Tuning an antibody Fv against ThiS

The target is the bacterial thiamine biosynthesis protein ThiS: MDNRRRIMNITLNGKEKEIAENTSVENLVNELKLKDTPIVAEISGKIIKPENYSSAILEEGNIVELIRFVGGG

The starting antibody Fv is: VH: EVQLQQSGPELVKPGASVKMSCKASGYTFTRHAMHWVKQKPGQGLEWIGFIYPYNGDTKYNEKFKGKATLTSDKSSSTAYMELSSLTSKDSAVYYCARGDTGEIKGFYWGQGTTLTVSS VL: DVLMTQTPLSLPVSLGDQASISCRSSQSQLQSINLNDLEWYLQKPGQSPKLLIYKISDRLSGVPDRFSGSGSGTDFTLKISRVEAEDLGVYYCFQAHPGQRTFGGGTKLEIK

VH initially meets target residues T11, K15, S44 and the E60–I63 loop, while VL reaches N13–K15, L34 and the E65–R68 strand. Antibody residues are labelled VH or VL and numbered sequentially along each chain; unlabelled residues are the target's. All structures and binding effects here come from computation, not laboratory measurement. The working design is the best so far, beginning with the starting Fv.

1. Q: VH R31 in CDR-H1 forms a salt bridge with E60, and VL E39 in CDR-L1 grazes K15. What is the predicted binding outcome of VH R31F with VL E39K? A: A reduction, with no reliable pose. One mutation removes a charge pair and the other puts lysine near lysine, so either could be responsible.

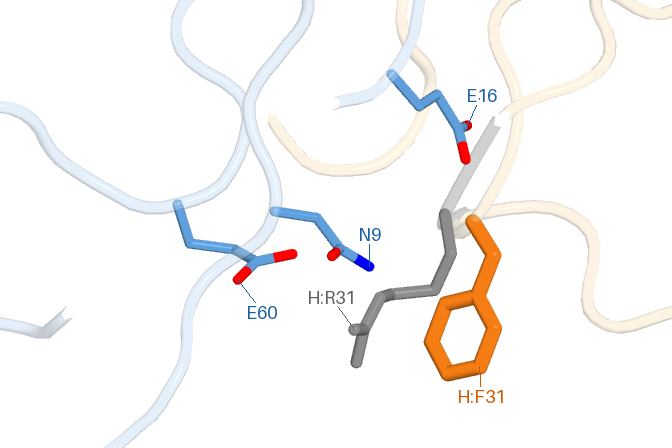
VH R31F near N9, E16 and E60, overlaid on the earlier pose, with the old side chain gray, the new one orange and target residues blue. Throughout, dashed lines are the polar contacts of just the one model drawn; the text counts only contacts that most of the models share.

2. Q: VH G102 in CDR-H3 has no lasting target contact, while VL R101 in CDR-L3 rests against G14. Does VH G102Y with VL R101N help or hurt predicted binding? A: It hurts, and the complex becomes uncertain. Tyrosine may crowd or stiffen the loop, but its effect cannot be separated from the arginine replacement.

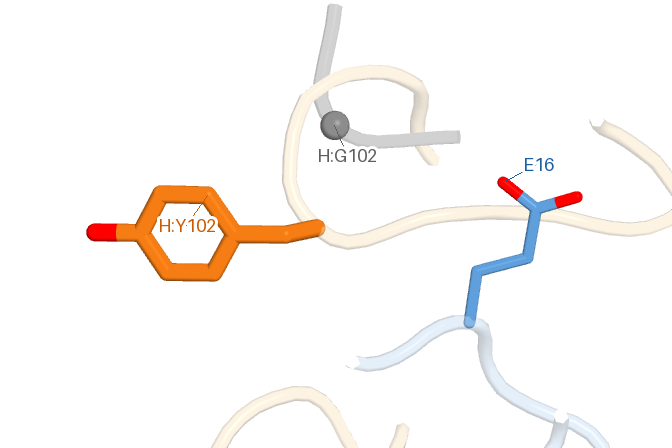
VH G102Y near E16, overlaid on the earlier pose.

3. Q: VL L30 in CDR-L1 has a backbone hydrogen bond to R68, and VL R101 lies against G14. How do VL L30N and VL R101K together affect complex formation? A: It is predicted to be disfavoured, with no dependable arrangement. Lysine keeps the charge and asparagine can make the same backbone bond, so the contacts offer no clear explanation.

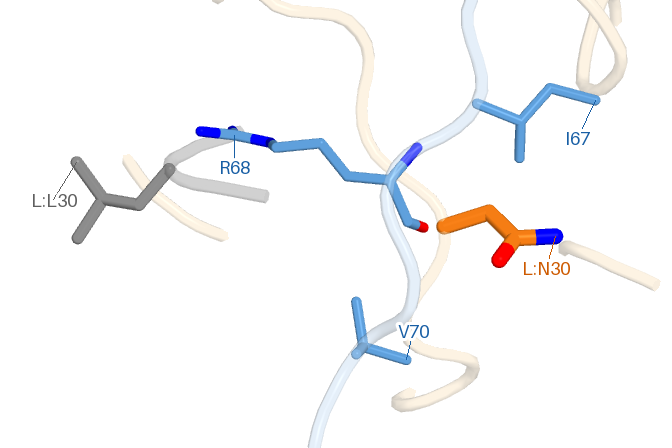
VL L30N near I67, R68 and V70, overlaid on the earlier pose.

4. Q: VH A33 in CDR-H1 just reaches E16, and VL I33 in CDR-L1 packs against L34 and L66. What is the expected effect of VH A33I with VL I33R? A: They are expected to diminish binding, and the pose is unresolved. Arginine plausibly suits two leucines poorly, although the branched VH isoleucine may also contribute.

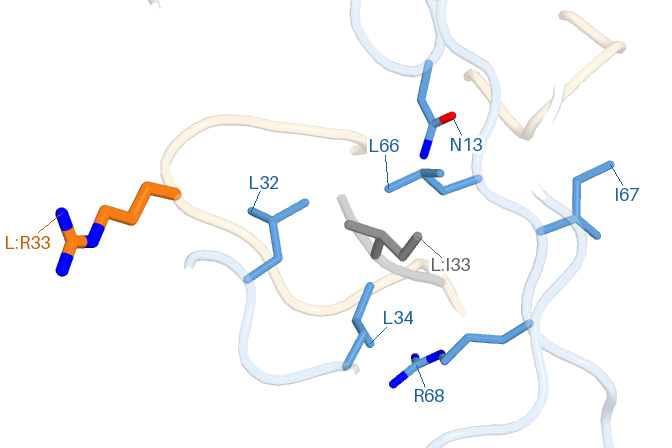
VL I33R near L32, L34 and L66, overlaid on the earlier pose.

5. Q: VH D57 in CDR-H2 hydrogen-bonds to S44, and VH T101 in CDR-H3 brushes E16. Would you expect VH D57K with VH T101E to help the Fv engage ThiS? A: No, they should hinder engagement; no trustworthy pose emerges. Lysine cannot accept a hydrogen bond as aspartate does, and the new glutamate may repel E16.

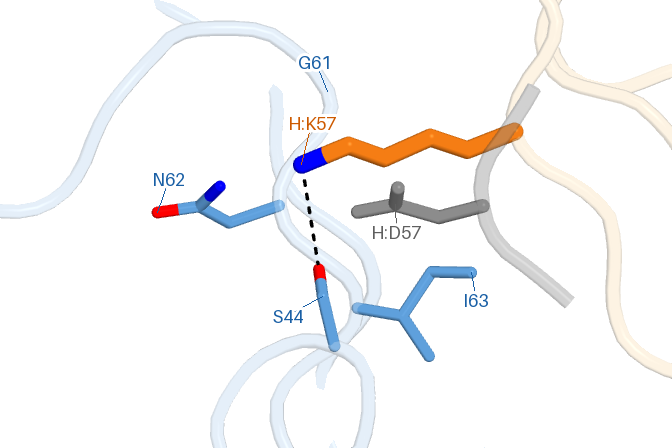
VH D57K near S44, G61, N62 and I63.

6. Q: VH H32 in CDR-H1 skims E16, and VH Y52 in CDR-H2 sits against G61. What consequence does VH H32K with VH Y52W have? A: Predicted binding is essentially unchanged, so the working design stays. The lysine only brushes N9 and E18. Tryptophan covers N9, I10, E16 and G61, and VH A33 now packs against E16. Broader contact does not by itself bring a predicted gain.

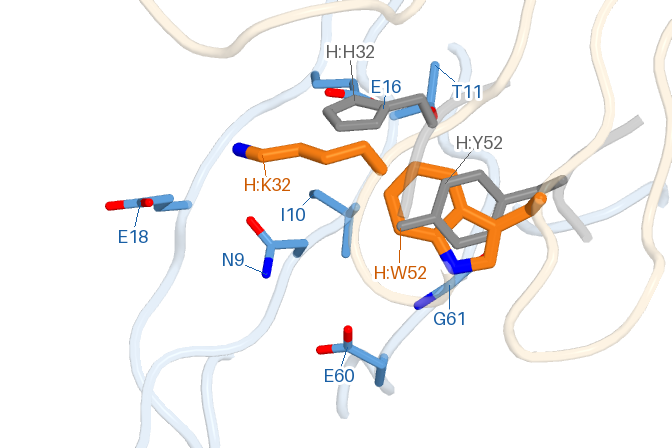
VH Y52W and VH H32K near N9, I10, E16, E18 and G61.

7. Q: VH K59 in CDR-H2 lightly touches E42 and E65. What is the predicted binding outcome of VH K59N? A: A reduction, leaving no convincing pose. This single mutation shows that a marginal contact can matter. A long, positive side chain probably complements these glutamates better than a short, neutral one.

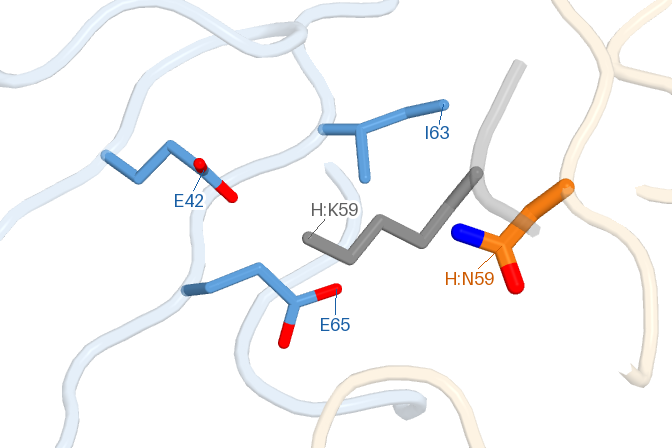
VH K59N near E42, I63 and E65.

8. Q: VL L35 in CDR-L1 makes no persistent contact, and VL G99 in CDR-L3 hydrogen-bonds to E65 through its backbone. Does VL L35G with VL G99A help or hurt? A: It hurts predicted binding, and the Fv's placement becomes doubtful. Alanine may disturb the backbone shape that meets E65, or losing leucine may loosen CDR-L1.

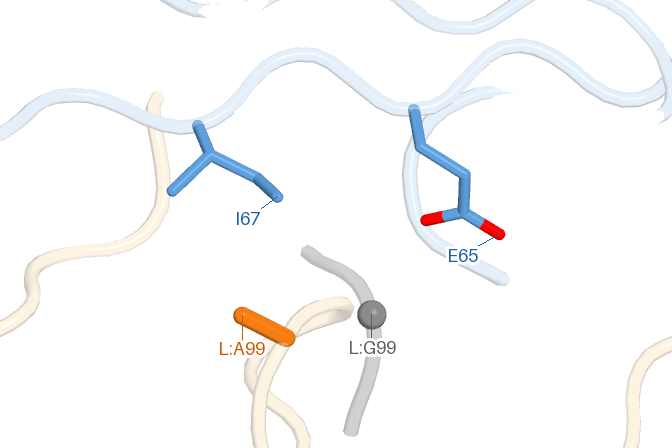
VL G99A near E65 and I67.

9. Q: VH Y52 contacts G61, and VL P98 in CDR-L3 nestles against N13 and I67. How does VH Y52Q with VL P98F affect complex formation? A: It is predicted to be disfavoured, without a settled pose. Phenylalanine is bulkier than proline and releases its backbone constraint, which could reshape CDR-L3. The glutamine's share is unknown.

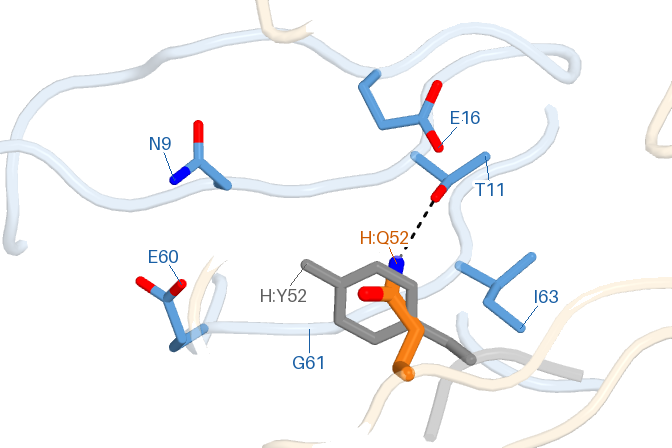
VH Y52Q near N9, E60 and G61.

10. Q: In CDR-H2, VH Y52 lies against G61 and VH Y54 against E60. What is the expected effect of VH Y52S with VH Y54W? A: They are expected to have little effect, and neither is kept. Serine still meets G61, and tryptophan meets E60. VH position 52 seems tolerant of size, which casts more suspicion on VL P98F in candidate 9.

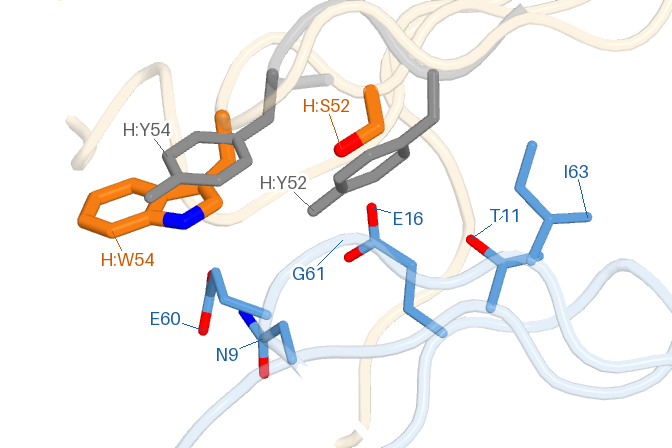
VH Y52S and VH Y54W near E60, G61 and I63.

11. Q: VH R31 pairs its charge with E60. Would you expect VH R31N to help engagement? A: No, it should hinder engagement, and the model finds no credible pose. Here the arginine's loss is isolated. Together with candidate 1, this suggests that its charge or reach is useful beside this acidic surface.

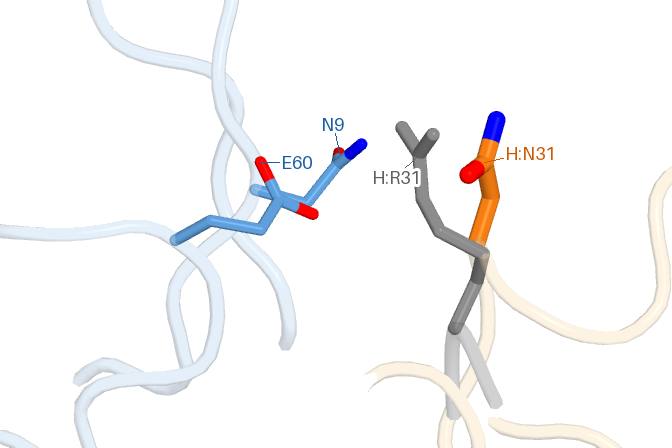
VH R31N near N9 and E60.

12. Q: VH D57 hydrogen-bonds to S44, while VH E103 in CDR-H3 has no stable target contact. What consequence does VH D57N with VH E103D have? A: Predicted binding becomes stronger, and both mutations enter the working design. The asparagine hydrogen-bonds to the backbone of G61, while the new aspartate remains without a steady partner. A compact, neutral amide may suit this loop better than aspartate or candidate 5's lysine, but neither mutation is tested alone.

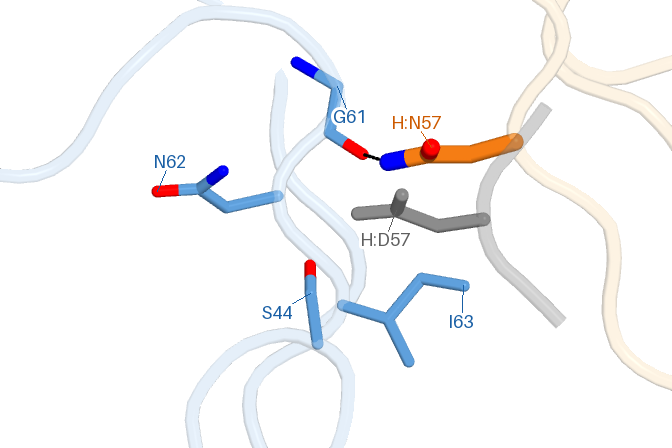
VH D57N near S44, G61, N62 and I63.

13. Q: In the new working design, VH A33 packs against E16 and hydrogen-bonds to it through the backbone. What is the predicted binding outcome of VH A33F? A: An improvement, and the mutation is carried forward. The ring lies against N9, I10, T11 and E16, probably covering strand surface that alanine cannot reach. Candidate 4's isoleucine has a different shape and comes with VL I33R, so it does not rule out bulk here.

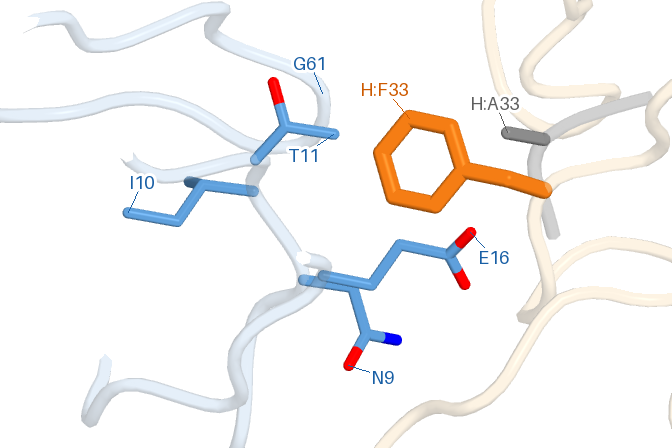
VH A33F near N9, I10, T11, E16 and G61.

14. Q: The backbone of VL L30 hydrogen-bonds to R68. Does VL L30I help or hurt? A: Neither, by prediction, so leucine stays. Isoleucine makes no steady contact, and VL L35 loses the packing it has acquired against L12. These particular contacts appear dispensable in this design.

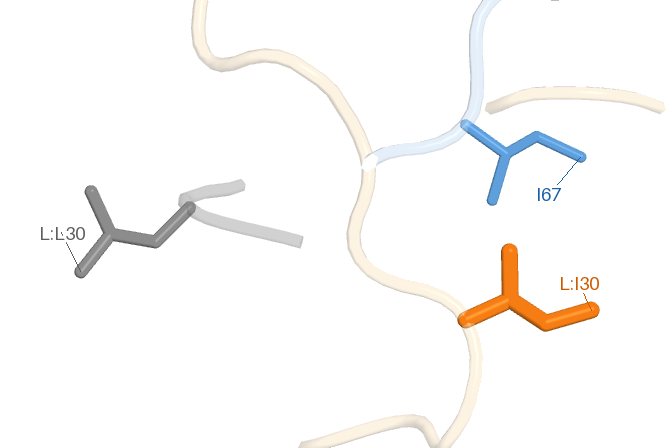
VL L30I near I67, with the old binder overlaid on the new pose.

15. Q: VH D100 in CDR-H3 forms a salt bridge with K15 and a backbone hydrogen bond to E16, whose negative charge lies close to its own. VL R101 packs against G14 and hydrogen-bonds to its backbone. How does VH D100G with VL R101S affect complex formation? A: It is predicted to be favoured, and both mutations are kept. Glycine only grazes E16 and serine only grazes G14, but VL S32 gains a hydrogen bond to R68 and VL I33 gains packing against I67. Relieving repulsion and making room may let the Fv settle better. Asparagine and lysine at VL 101 appear only in other pairs, so serine's own contribution remains unknown.

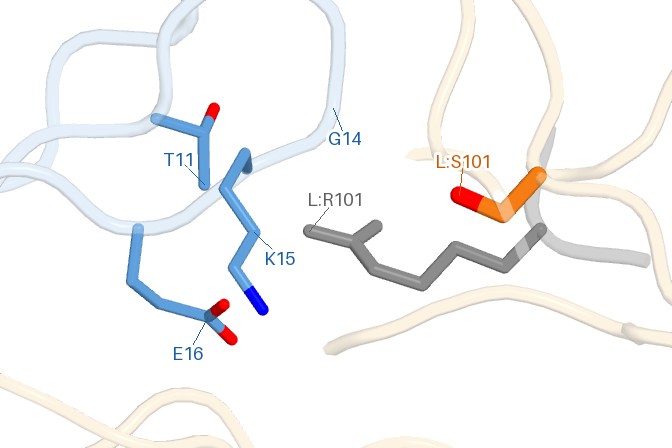
VL R101S near T11, G14, K15 and E16.

Candidate 15 is the best design overall, carrying VH A33F, VH D57N, VH D100G, VH E103D and VL R101S. Its predicted binding is far better than the starting Fv's, although its interface is modelled with only moderate confidence.

The final sequence is: VH: EVQLQQSGPELVKPGASVKMSCKASGYTFTRHFMHWVKQKPGQGLEWIGFIYPYNGNTKYNEKFKGKATLTSDKSSSTAYMELSSLTSKDSAVYYCARGGTGDIKGFYWGQGTTLTVSS VL: DVLMTQTPLSLPVSLGDQASISCRSSQSQLQSINLNDLEWYLQKPGQSPKLLIYKISDRLSGVPDRFSGSGSGTDFTLKISRVEAEDLGVYYCFQAHPGQSTFGGGTKLEIK

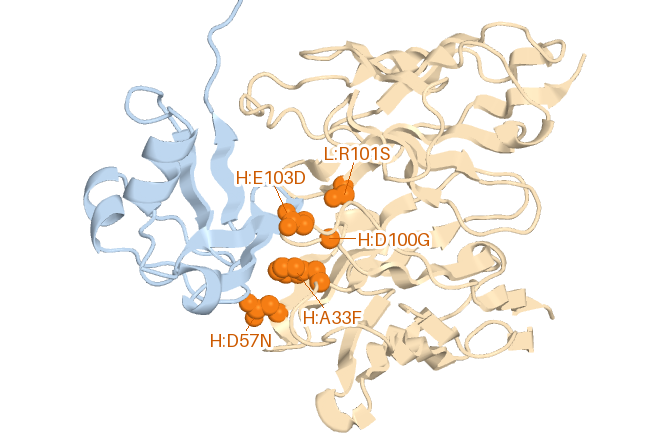
The final complex, with ThiS pale blue, the Fv pale orange and side chains that differ from the start as orange spheres.

On the VH side, the predictions favour an aromatic ring at VH 33, covering I10, T11, E16 and G61, beside VH F50 on T11 and I63. Along the E60–G61 loop they favour the neutral amide of VH N57, with some freedom at VH 52 and VH 54. Long, positive side chains are preferred at VH 59, which ends in a salt bridge with E65, and at VH 31, although its final contact is a backbone hydrogen bond to N9.

On the VL side, they favour hydrophobic VL I33 against L34 and L66–R68, acidic VL D37 and VL E39 paired with K15, and VL P98 and VL G99 against N13, E65 and I67. Small residues at VH 100 and VL 101 do well together. Much of this evidence comes from paired mutations or final contacts. With that caveat, the predictions argue against acids close to E16, positive charge facing K15 or the leucine patch, and added bulk at VL 98 and VL 99.